The target is a carrier domain-containing protein from Actinomycetes: MPDTEFTIKTVLATVLGSGITPEQIRSDADLVEEYGLDSLQTISFLLGIEDAFDLELDYETLELDHLRSVNQFTAYITSINAYAAG

The starting antibody Fv, with its heavy (H:) and light (L:) chains each numbered sequentially, is: VH: EVQLVESGGGLVKPGGSLRLSCAASGFTFSNYIMHWVRQTPEKRLEWVATIGPKGGNPYFPDSVKGRFTISRDNAKNSLYLQMNSLRAEDTAVYYCARRASVDLEYIGLAFDVWGQGTTVTVSS VL: DIVMTQTPLSLSVTPGQPASISCKSSQRLVNPLGYNMLNWYLQKPGQSPQLLIYYASTRASGVPDRFSGSGSGTDFTLKISRVEAEDVGVYYCMQKLKRPRTFGGGTKVEIK

Predicted structure:
Amino acid sequence: MPDTEFTIKTVLATVLGSGITPEQIRSDADLVEEYGLDSLQTISFLLGIEDAFDLELDYETLELDHLRSVNQFTAYITSINAYAAG
Amino acid sequence: EVQLVESGGGLVKPGGSLRLSCAASGFTFSNYIMHWVRQTPEKRLEWVATIGPKGGNPYFPDSVKGRFTISRDNAKNSLYLQMNSLRAEDTAVYYCARRASVDLEYIGLAFDVWGQGTTVTVSS
Amino acid sequence: DIVMTQTPLSLSVTPGQPASISCKSSQRLVNPLGYNMLNWYLQKPGQSPQLLIYYASTRASGVPDRFSGSGSGTDFTLKISRVEAEDVGVYYCMQKLKRPRTFGGGTKVEIK
Repeated sequence: MPDTEFTIKTVLATVLGSGITPEQIRSDADLVEEYGLDSLQTISFLLGIEDAFDLELDYETLELDHLRSVNQFTAYITSINAYAAG
Repeated sequence: EVQLVESGGGLVKPGGSLRLSCAASGFTFSNYIMHWVRQTPEKRLEWVATIGPKGGNPYFPDSVKGRFTISRDNAKNSLYLQMNSLRAEDTAVYYCARRASVDLEYIGLAFDVWGQGTTVTVSS
Repeated sequence: DIVMTQTPLSLSVTPGQPASISCKSSQRLVNPLGYNMLNWYLQKPGQSPQLLIYYASTRASGVPDRFSGSGSGTDFTLKISRVEAEDVGVYYCMQKLKRPRTFGGGTKVEIK
């Protein structure tokens, strides 16, 4: 089984750059406050997520709260993957 | 040169089937979400299918859902649209379209490359 | 489905004069990140559509600065400050906020 959380952290680490590794990203950390995620990086992250999970996101259902932390985004991705097969 | 070339269009009776192909070249095909978009004789554009970069998570509008399937073969740089139970309203020019990759915020999510199209005519 | 309404249906313009095309959506196209999820495409005679503007106002690479997009929410405008012969074709807006992705009905621009 793919580790959804670790995949998300891997994409995020690539977007943040500066040598950060997926293991260094705390699941509960506020991505804006602690890692300085800006609007450009957020778009790059979402596009990277689409590639990693082999899907096109529905940007109407995506909310700012989903982007607050890895925990919240993992829950979002898990919820939309459950419906993608249908 | 980045290029998409559709083929497989033709004349078919209502209820018939056709399979369209799209050959990609000049870019790393497996990095891109791909779409089919059609243009009716009235020149309206309609989105008809989406598929993930590795062939997962296909999406369709209600007008074709259950009748069309989308697939890709990344080893052959090819995208396919299988159209079953064709109706007169499916008459259109069918384009394959590349959704911009993850690289650049200012072109993300757009259909940045389109093929020349292949014509499907559904008529009795 | 989000309905996209373009006006006018056609436009006949004297070369060098401005043109303006309206696109209205049946619901707001702003995503939670503040981006207007609206593209403009141009289909020149005998060609497939080509990307012109994305995120309502950002010109695609190679698009002349006489093209500008504006608007927010549900009301969007494409302007051509001085129409040239190569600008002839059908212009389409498209929303990318919600599936199904939907297009406006098109605006044909001709030279008078």

None of these binders has been made or tested, so every structure and binding effect is a prediction.

## Heavy 33 and light 97

Does H:I33R/L:L97E make this antibody a weaker binder? Yes, it is predicted to be weaker. In the starting design, H:Ile33 in CDR-H1 rests against the target's Glu50 and Glu56, while L:Leu97 in CDR-L3 lies against target Glu60 and shares a backbone hydrogen bond with it. The mutant cannot be placed reliably, so its contacts are unknown. A glutamate beside target Glu60 could be repelled, but either mutation may be responsible. The starting design remains our baseline.

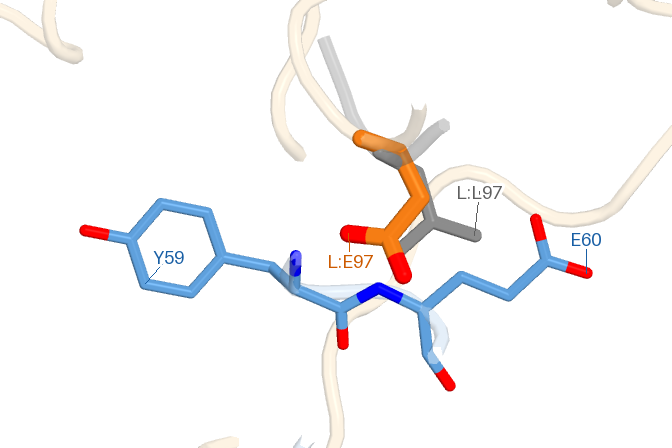
L:L97E beside target Tyr59 and Glu60, with the old side chain in gray, the new one in orange and target residues in blue. The close-ups each come from a single predicted structure, whose polar contacts are dashed; the text goes by what most predictions agree on, which may be fewer bonds.

## Heavy 54 and light 35

Suppose we introduce H:K54R/L:Y35F: what happens to binding? Predicted binding increases. H:Lys54 in CDR-H2 forms a salt bridge with target Asp51 and meets target Asp54 through packing and a backbone hydrogen bond. Arginine keeps all this and adds a hydrogen bond to the backbone of target Asp51, plausibly through its broader guanidinium group. In CDR-L1, either ring at L:35 sits against target Ile43. We cannot divide the credit, and both mutations enter the baseline.

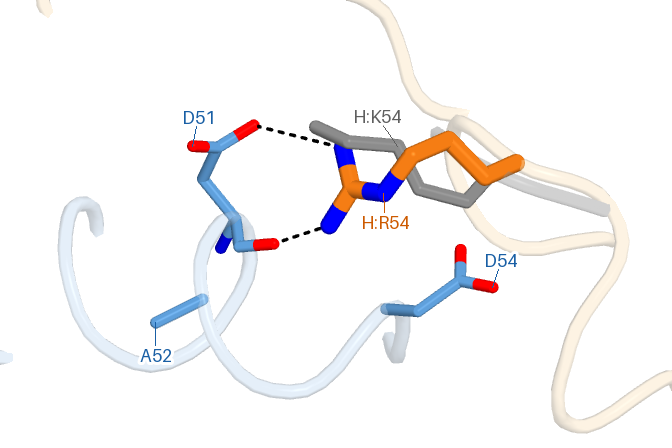
H:K54R with target Asp51, Ala52 and Asp54.

## Heavy 33 and light 32

Is H:I33R/L:P32Y predicted to strengthen or weaken binding? To weaken it. H:Arg33 stays against target Glu56 and hydrogen-bonds to the backbone of target Asp54, but gives up isoleucine's contact with target Glu50. In CDR-L1, tyrosine covers the target's Leu62, Glu63 and Leu64, as proline does.

Elsewhere, H:Leu109 gains target Leu47, while H:Thr50 loses target Glu56 and H:Arg54 loses its salt bridge to target Asp51. The bulkier residues may be shifting the fit, and neither is kept.

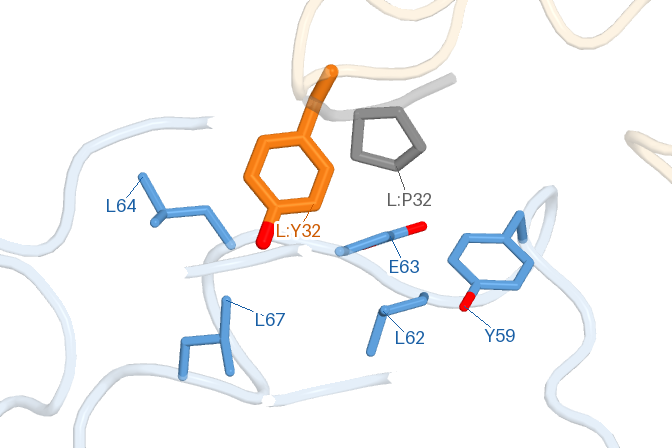
L:P32Y with target Tyr59, Leu62, Glu63, Leu64 and Leu67.

## Light 99

Should L:R99S be avoided? Not necessarily; it is predicted to be about neutral. L:Arg99 in CDR-L3 hydrogen-bonds to the backbone of target Glu56, whereas the short serine only grazes target Asp58. That hydrogen bond therefore seems to contribute little, and the baseline stays as it is.

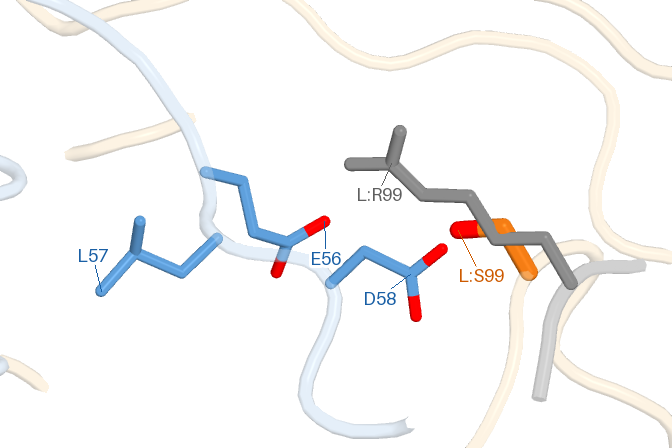
L:R99S with target Glu56, Leu57 and Asp58.

## Heavy 52

Would H:G52K give us a weaker binder? Yes, far weaker by prediction. H:Gly52 in CDR-H2 just brushes the target's Asp54 and Leu55, and the lysine mutant has no dependable placement. Glycine probably lets this loop approach closely, leaving no room for a long side chain, however suitable its charge. We keep glycine.

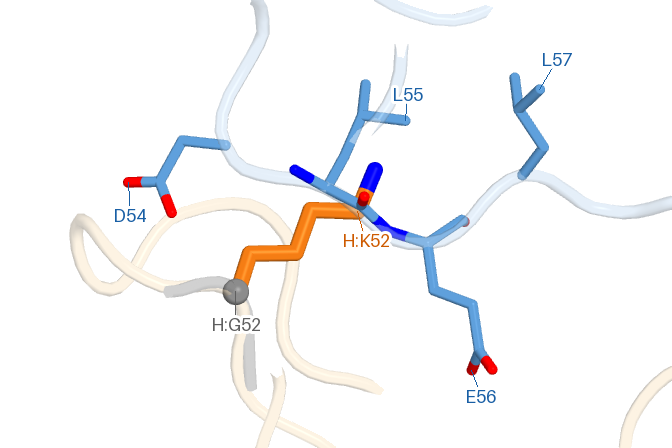
H:G52K laid onto the earlier design's pose, with target Asp54, Leu55, Glu56 and Leu57.

## Heavy 104 and light 35

What happens if we introduce H:L104T/L:F35Y? Computed binding increases. Neither leucine nor threonine at H:104 in CDR-H3 holds a lasting contact with the target, and the restored L:Tyr35 meets target Ile43 just as phenylalanine does. The contacts do not explain the gain or tell us which mutation supplies it. Both join the baseline.

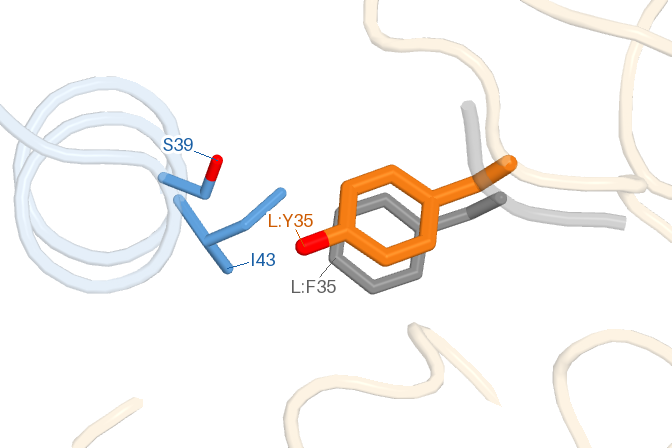
L:F35Y with target Ser39 and Ile43.

## Heavy 109 and light 97

Do we expect H:L109K/L:L97F to strengthen binding or weaken it? The prediction is weaker binding. H:Leu109 in CDR-H3 lies against the target's Leu47 and Tyr59. Lysine leaves target Leu47 but keeps Tyr59, adding a salt bridge to the target's Glu50, packing with its Glu56 and a hydrogen bond to its Leu57 backbone. L:Phe97 retains leucine's contacts with target Tyr59 and Glu60 and adds a backbone hydrogen bond to that tyrosine.

Nearby, L:Asn31 reaches target Tyr59 and L:Lys96 pairs with target Glu56, which loses its hydrogen bond from H:His35. Burying a charge may cost more than the new contacts repay, though the mutations are not separated here. The baseline stands.

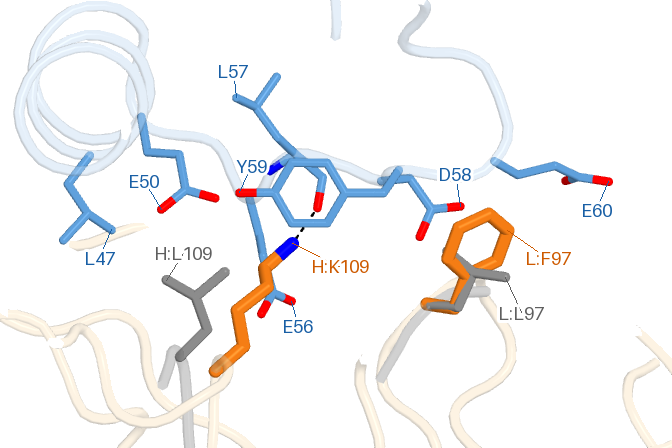
H:L109K/L:L97F with target Leu47, Glu50 and Glu56 through Glu60.

## Light 96

Should we steer clear of L:K96A? No, it boosts predicted binding. In the baseline, L:Lys96 of CDR-L3 has no persistent target contact, and alanine makes none either. Meanwhile, L:Met37 loses its contact with target Tyr59. None of this accounts for the gain, which may arise indirectly from how the loop settles. Alanine is carried forward.

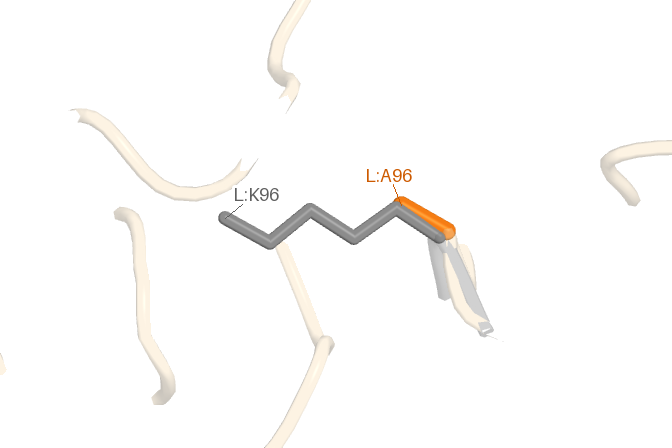
L:K96A, with no target residue close enough to be drawn.

## Heavy 55 and light 33

Does H:G55E/L:L33F weaken the binder? Yes, modelled binding is weaker. In CDR-L1, L:Leu33 touches target Thr42, and phenylalanine extends this to the target's Leu46, Leu62, Leu64 and Leu67. H:Tyr59 also gains packing with target Glu56 and a hydrogen bond to its backbone.

At H:55 in CDR-H2, glycine and glutamate alike only skim target Asp54. An acid near that aspartate, or the loss of glycine's flexibility, might outweigh the added packing, but the larger ring could also be at fault. We keep neither mutation.

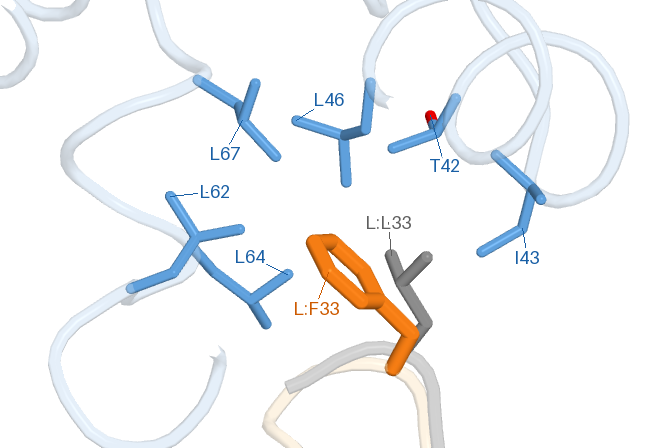
L:L33F with target Thr42, Ile43, Leu46, Leu62, Leu64 and Leu67.

## Light 27 and 99

Say we make L:Q27K/L:R99I: where does binding go? It is predicted to stay about level. L:Gln27 in CDR-L1 hardly reaches target Glu60, while lysine lies against it and forms a salt bridge. L:Ile99 trades arginine's hydrogen bond to the target's Glu56 backbone, and its contact with target Asp58, for packing against that glutamate. The effects may be small or may cancel, and the baseline is unchanged.

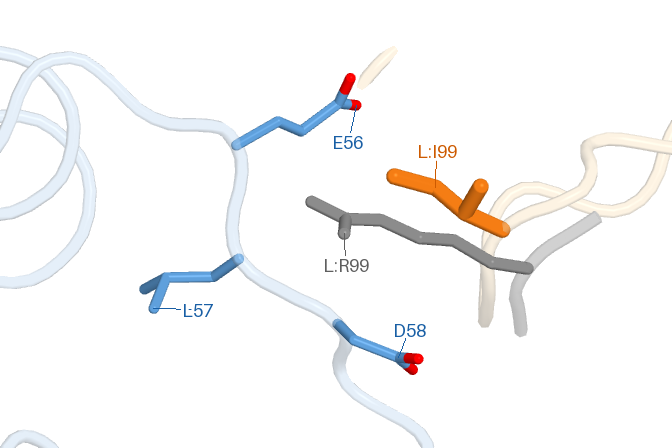
L:R99I with target Glu56, Leu57 and Asp58.

## Heavy 54 and light 32

Is H:R54A/L:P32V expected to strengthen or weaken binding? Neither; predicted binding stays about the same. H:Ala54 loses arginine's bonds to target Asp51 but keeps the backbone hydrogen bond to target Asp54 and nestles against it, while H:Gly55 gains a backbone bond to the same aspartate. L:Val32 adds the target's Leu62 and Leu67 to the Glu63 and Leu64 that proline touches. These gains may offset the lost salt bridge, or the bridge may matter little. Neither mutation is adopted.

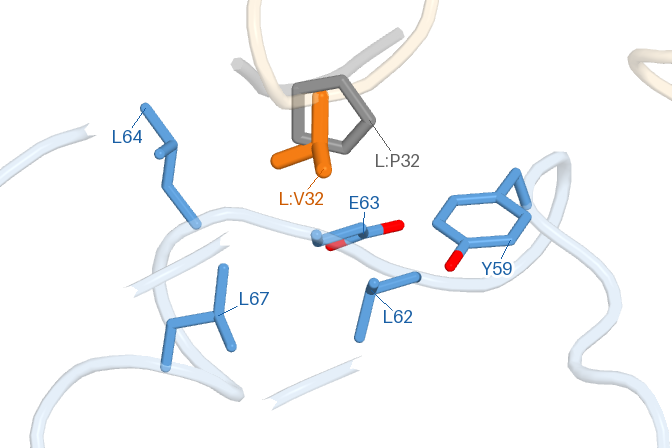
L:P32V with target Tyr59, Leu62, Glu63, Leu64 and Leu67.

## Light 101

Is L:R101L one to avoid? Not necessarily; its computed effect is roughly neutral. L:Arg101 in CDR-L3 forms a salt bridge with target Glu56, and leucine has no stable contact at all. The bridge may be dispensable because H:Arg99 also pairs with that glutamate. The baseline retains arginine.

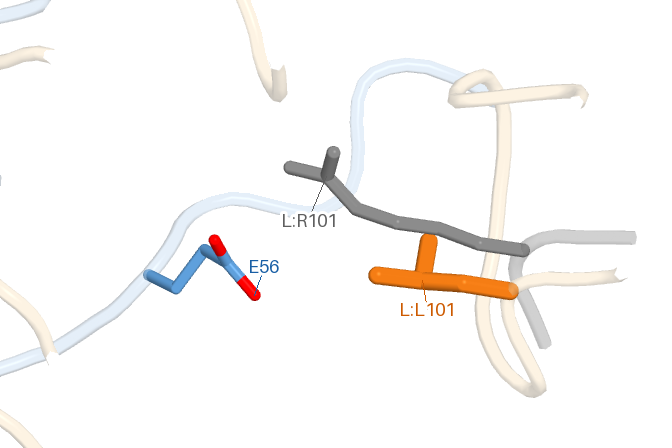
L:R101L with target Glu56.

## Heavy 33 and 106

Might H:I33V/H:Y106W leave us with a weaker binder? Yes, that is the prediction. The shorter H:Val33 still touches target Glu56 but no longer reaches target Glu50. In CDR-H3, H:Tyr106 leans on target Ile43 and hydrogen-bonds to target Ser44; tryptophan keeps the packing and adds target Leu47, but loses the bond. Either loss could explain the result, and both mutations are set aside.

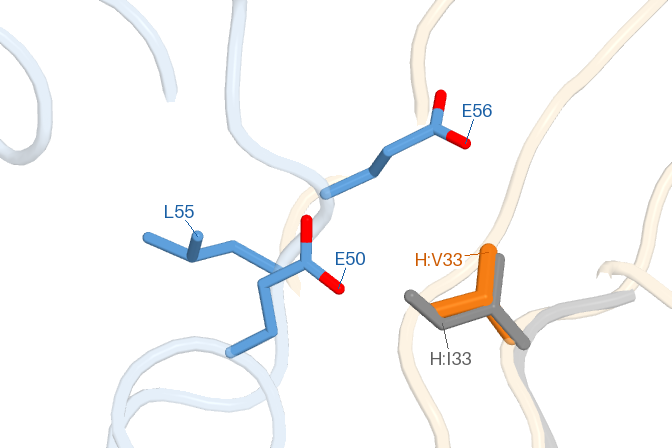
H:I33V with target Glu50, Leu55 and Glu56.

## Heavy 53 and 99

What becomes of binding with H:P53N/H:R99Y? It is predicted to fall sharply. H:Pro53 in CDR-H2 sits against target Asp54, and H:Arg99 in CDR-H3 forms salt bridges with the target's Glu50 and Glu56. No trustworthy complex emerges for the mutant. Neutral tyrosine cannot replace that charge pairing, a likely cause, although removing proline may also loosen CDR-H2. The baseline holds.

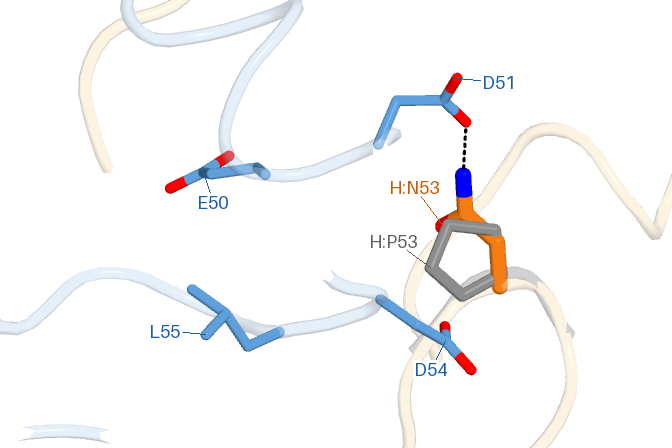
H:P53N with target Glu50, Asp51, Asp54 and Leu55.

## Heavy 54 and 99

Would H:R54Y/H:R99Y strengthen or weaken binding? It is predicted to weaken it greatly. Here we replace both the arginine bonded to target Asp51 and Asp54 and the one bridging target Glu50 and Glu56, and the resulting contacts are too uncertain to read. H:R99Y is common to this large drop and the previous one, which casts suspicion on it, though it is never tried alone. Both arginines stay.

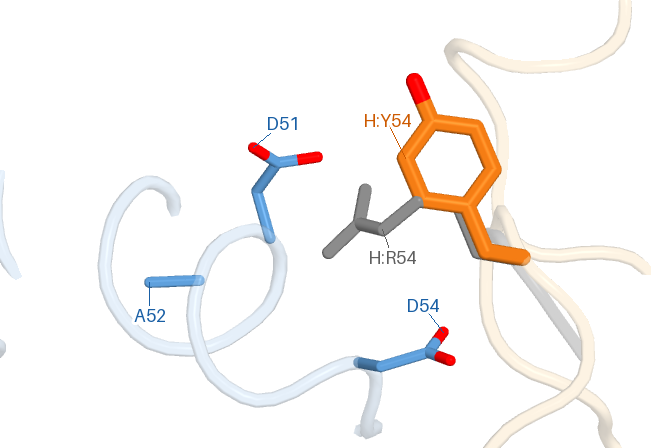
H:R54Y laid onto the earlier design's pose, with target Asp51, Ala52 and Asp54.

## Heavy 53

Should H:P53K be avoided? Yes, predicted binding drops. Where proline simply rests on target Asp54, lysine makes a backbone hydrogen bond to it and a salt bridge to target Asp51. H:Arg54 gains packing with target Asp54 and L:Asn31 with target Tyr59, while H:Val102 loses target Leu47. Proline's hold on the loop's shape may be worth more than the added bonds, and it stays in the baseline.

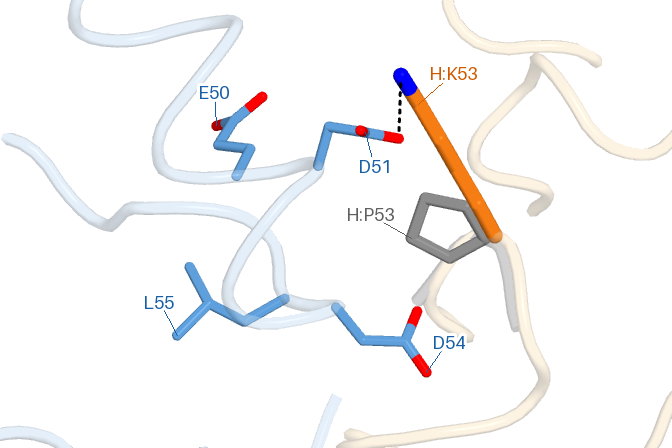
H:P53K with target Glu50, Asp51, Asp54 and Leu55.

## Light 32

Does L:P32A make a weaker binder? Not weaker; it is predicted to be stronger, in fact. Proline touches the target's Glu63 and Leu64, and alanine only the glutamate. L:Met37 regains target Tyr59, while H:Val102 loses target Leu47 and L:Lys98 loses its salt bridge to target Glu60. The contacts offer no clear explanation, though a smaller, less constrained residue may let CDR-L1 settle more comfortably. Alanine enters the baseline.

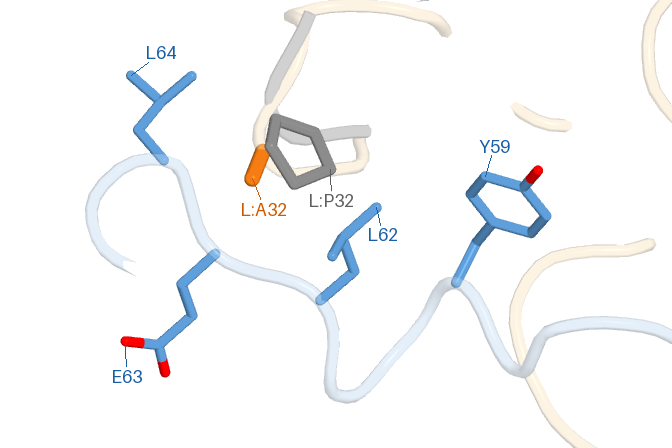
L:P32A with target Tyr59, Leu62, Glu63 and Leu64.

## What the predictions favor

The best design overall carries H:K54R/H:L104T/L:P32A/L:K96A, with L:Tyr35 as in the start. It is predicted to bind far better than the starting design, and its interface is modelled with confidence.

Its sequence is: VH: EVQLVESGGGLVKPGGSLRLSCAASGFTFSNYIMHWVRQTPEKRLEWVATIGPRGGNPYFPDSVKGRFTISRDNAKNSLYLQMNSLRAEDTAVYYCARRASVDTEYIGLAFDVWGQGTTVTVSS VL: DIVMTQTPLSLSVTPGQPASISCKSSQRLVNALGYNMLNWYLQKPGQSPQLLIYYASTRASGVPDRFSGSGSGTDFTLKISRVEAEDVGVYYCMQALKRPRTFGGGTKVEIK

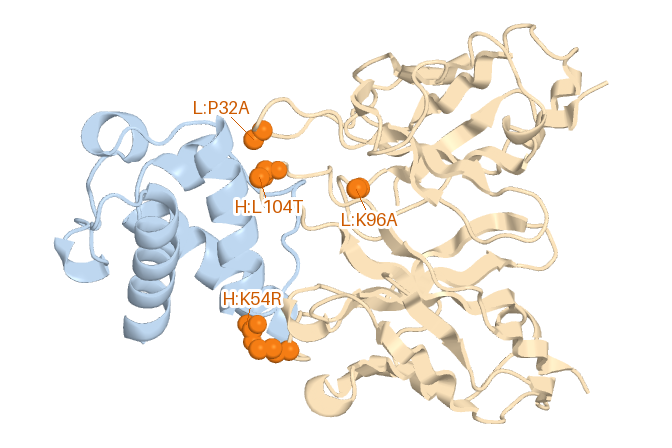
The whole final complex, with the target in pale blue, the binder in pale orange and side chains that differ from the start as orange spheres.

So what does this target want from a binder? The predictions favor well-placed positive charge and hydrogen bonds along its acidic stretch from Glu50 to Glu60. Arginine at H:99 appears central, pairing with target Glu50 and Glu56, supported by isoleucine at H:33 and a hydrogen bond from H:His35. Around target Asp54, they favor a close-fitting CDR-H2 with glycine at H:52, proline at H:53 and hydrogen bonds from H:Arg54, H:Gly56 and H:Asn57.

Beside these polar contacts, they favor nonpolar packing: H:Leu109 and L:Met37 on target Tyr59, an aromatic ring at L:35 on target Ile43, and L:Leu97 against target Glu60, where the backbones also bond. Alanine is preferred to proline at L:32 and to lysine at L:96, while the arginines at L:99 and L:101 each appear replaceable.

The predictions argue against lysine at H:52 or H:53. Less certainly, since the mutations come in pairs, they disfavor replacing H:Arg99, H:Ile33 or H:Leu109, or setting new acids beside the target's own. Even on this acidic surface, an added salt bridge does not guarantee better predicted binding.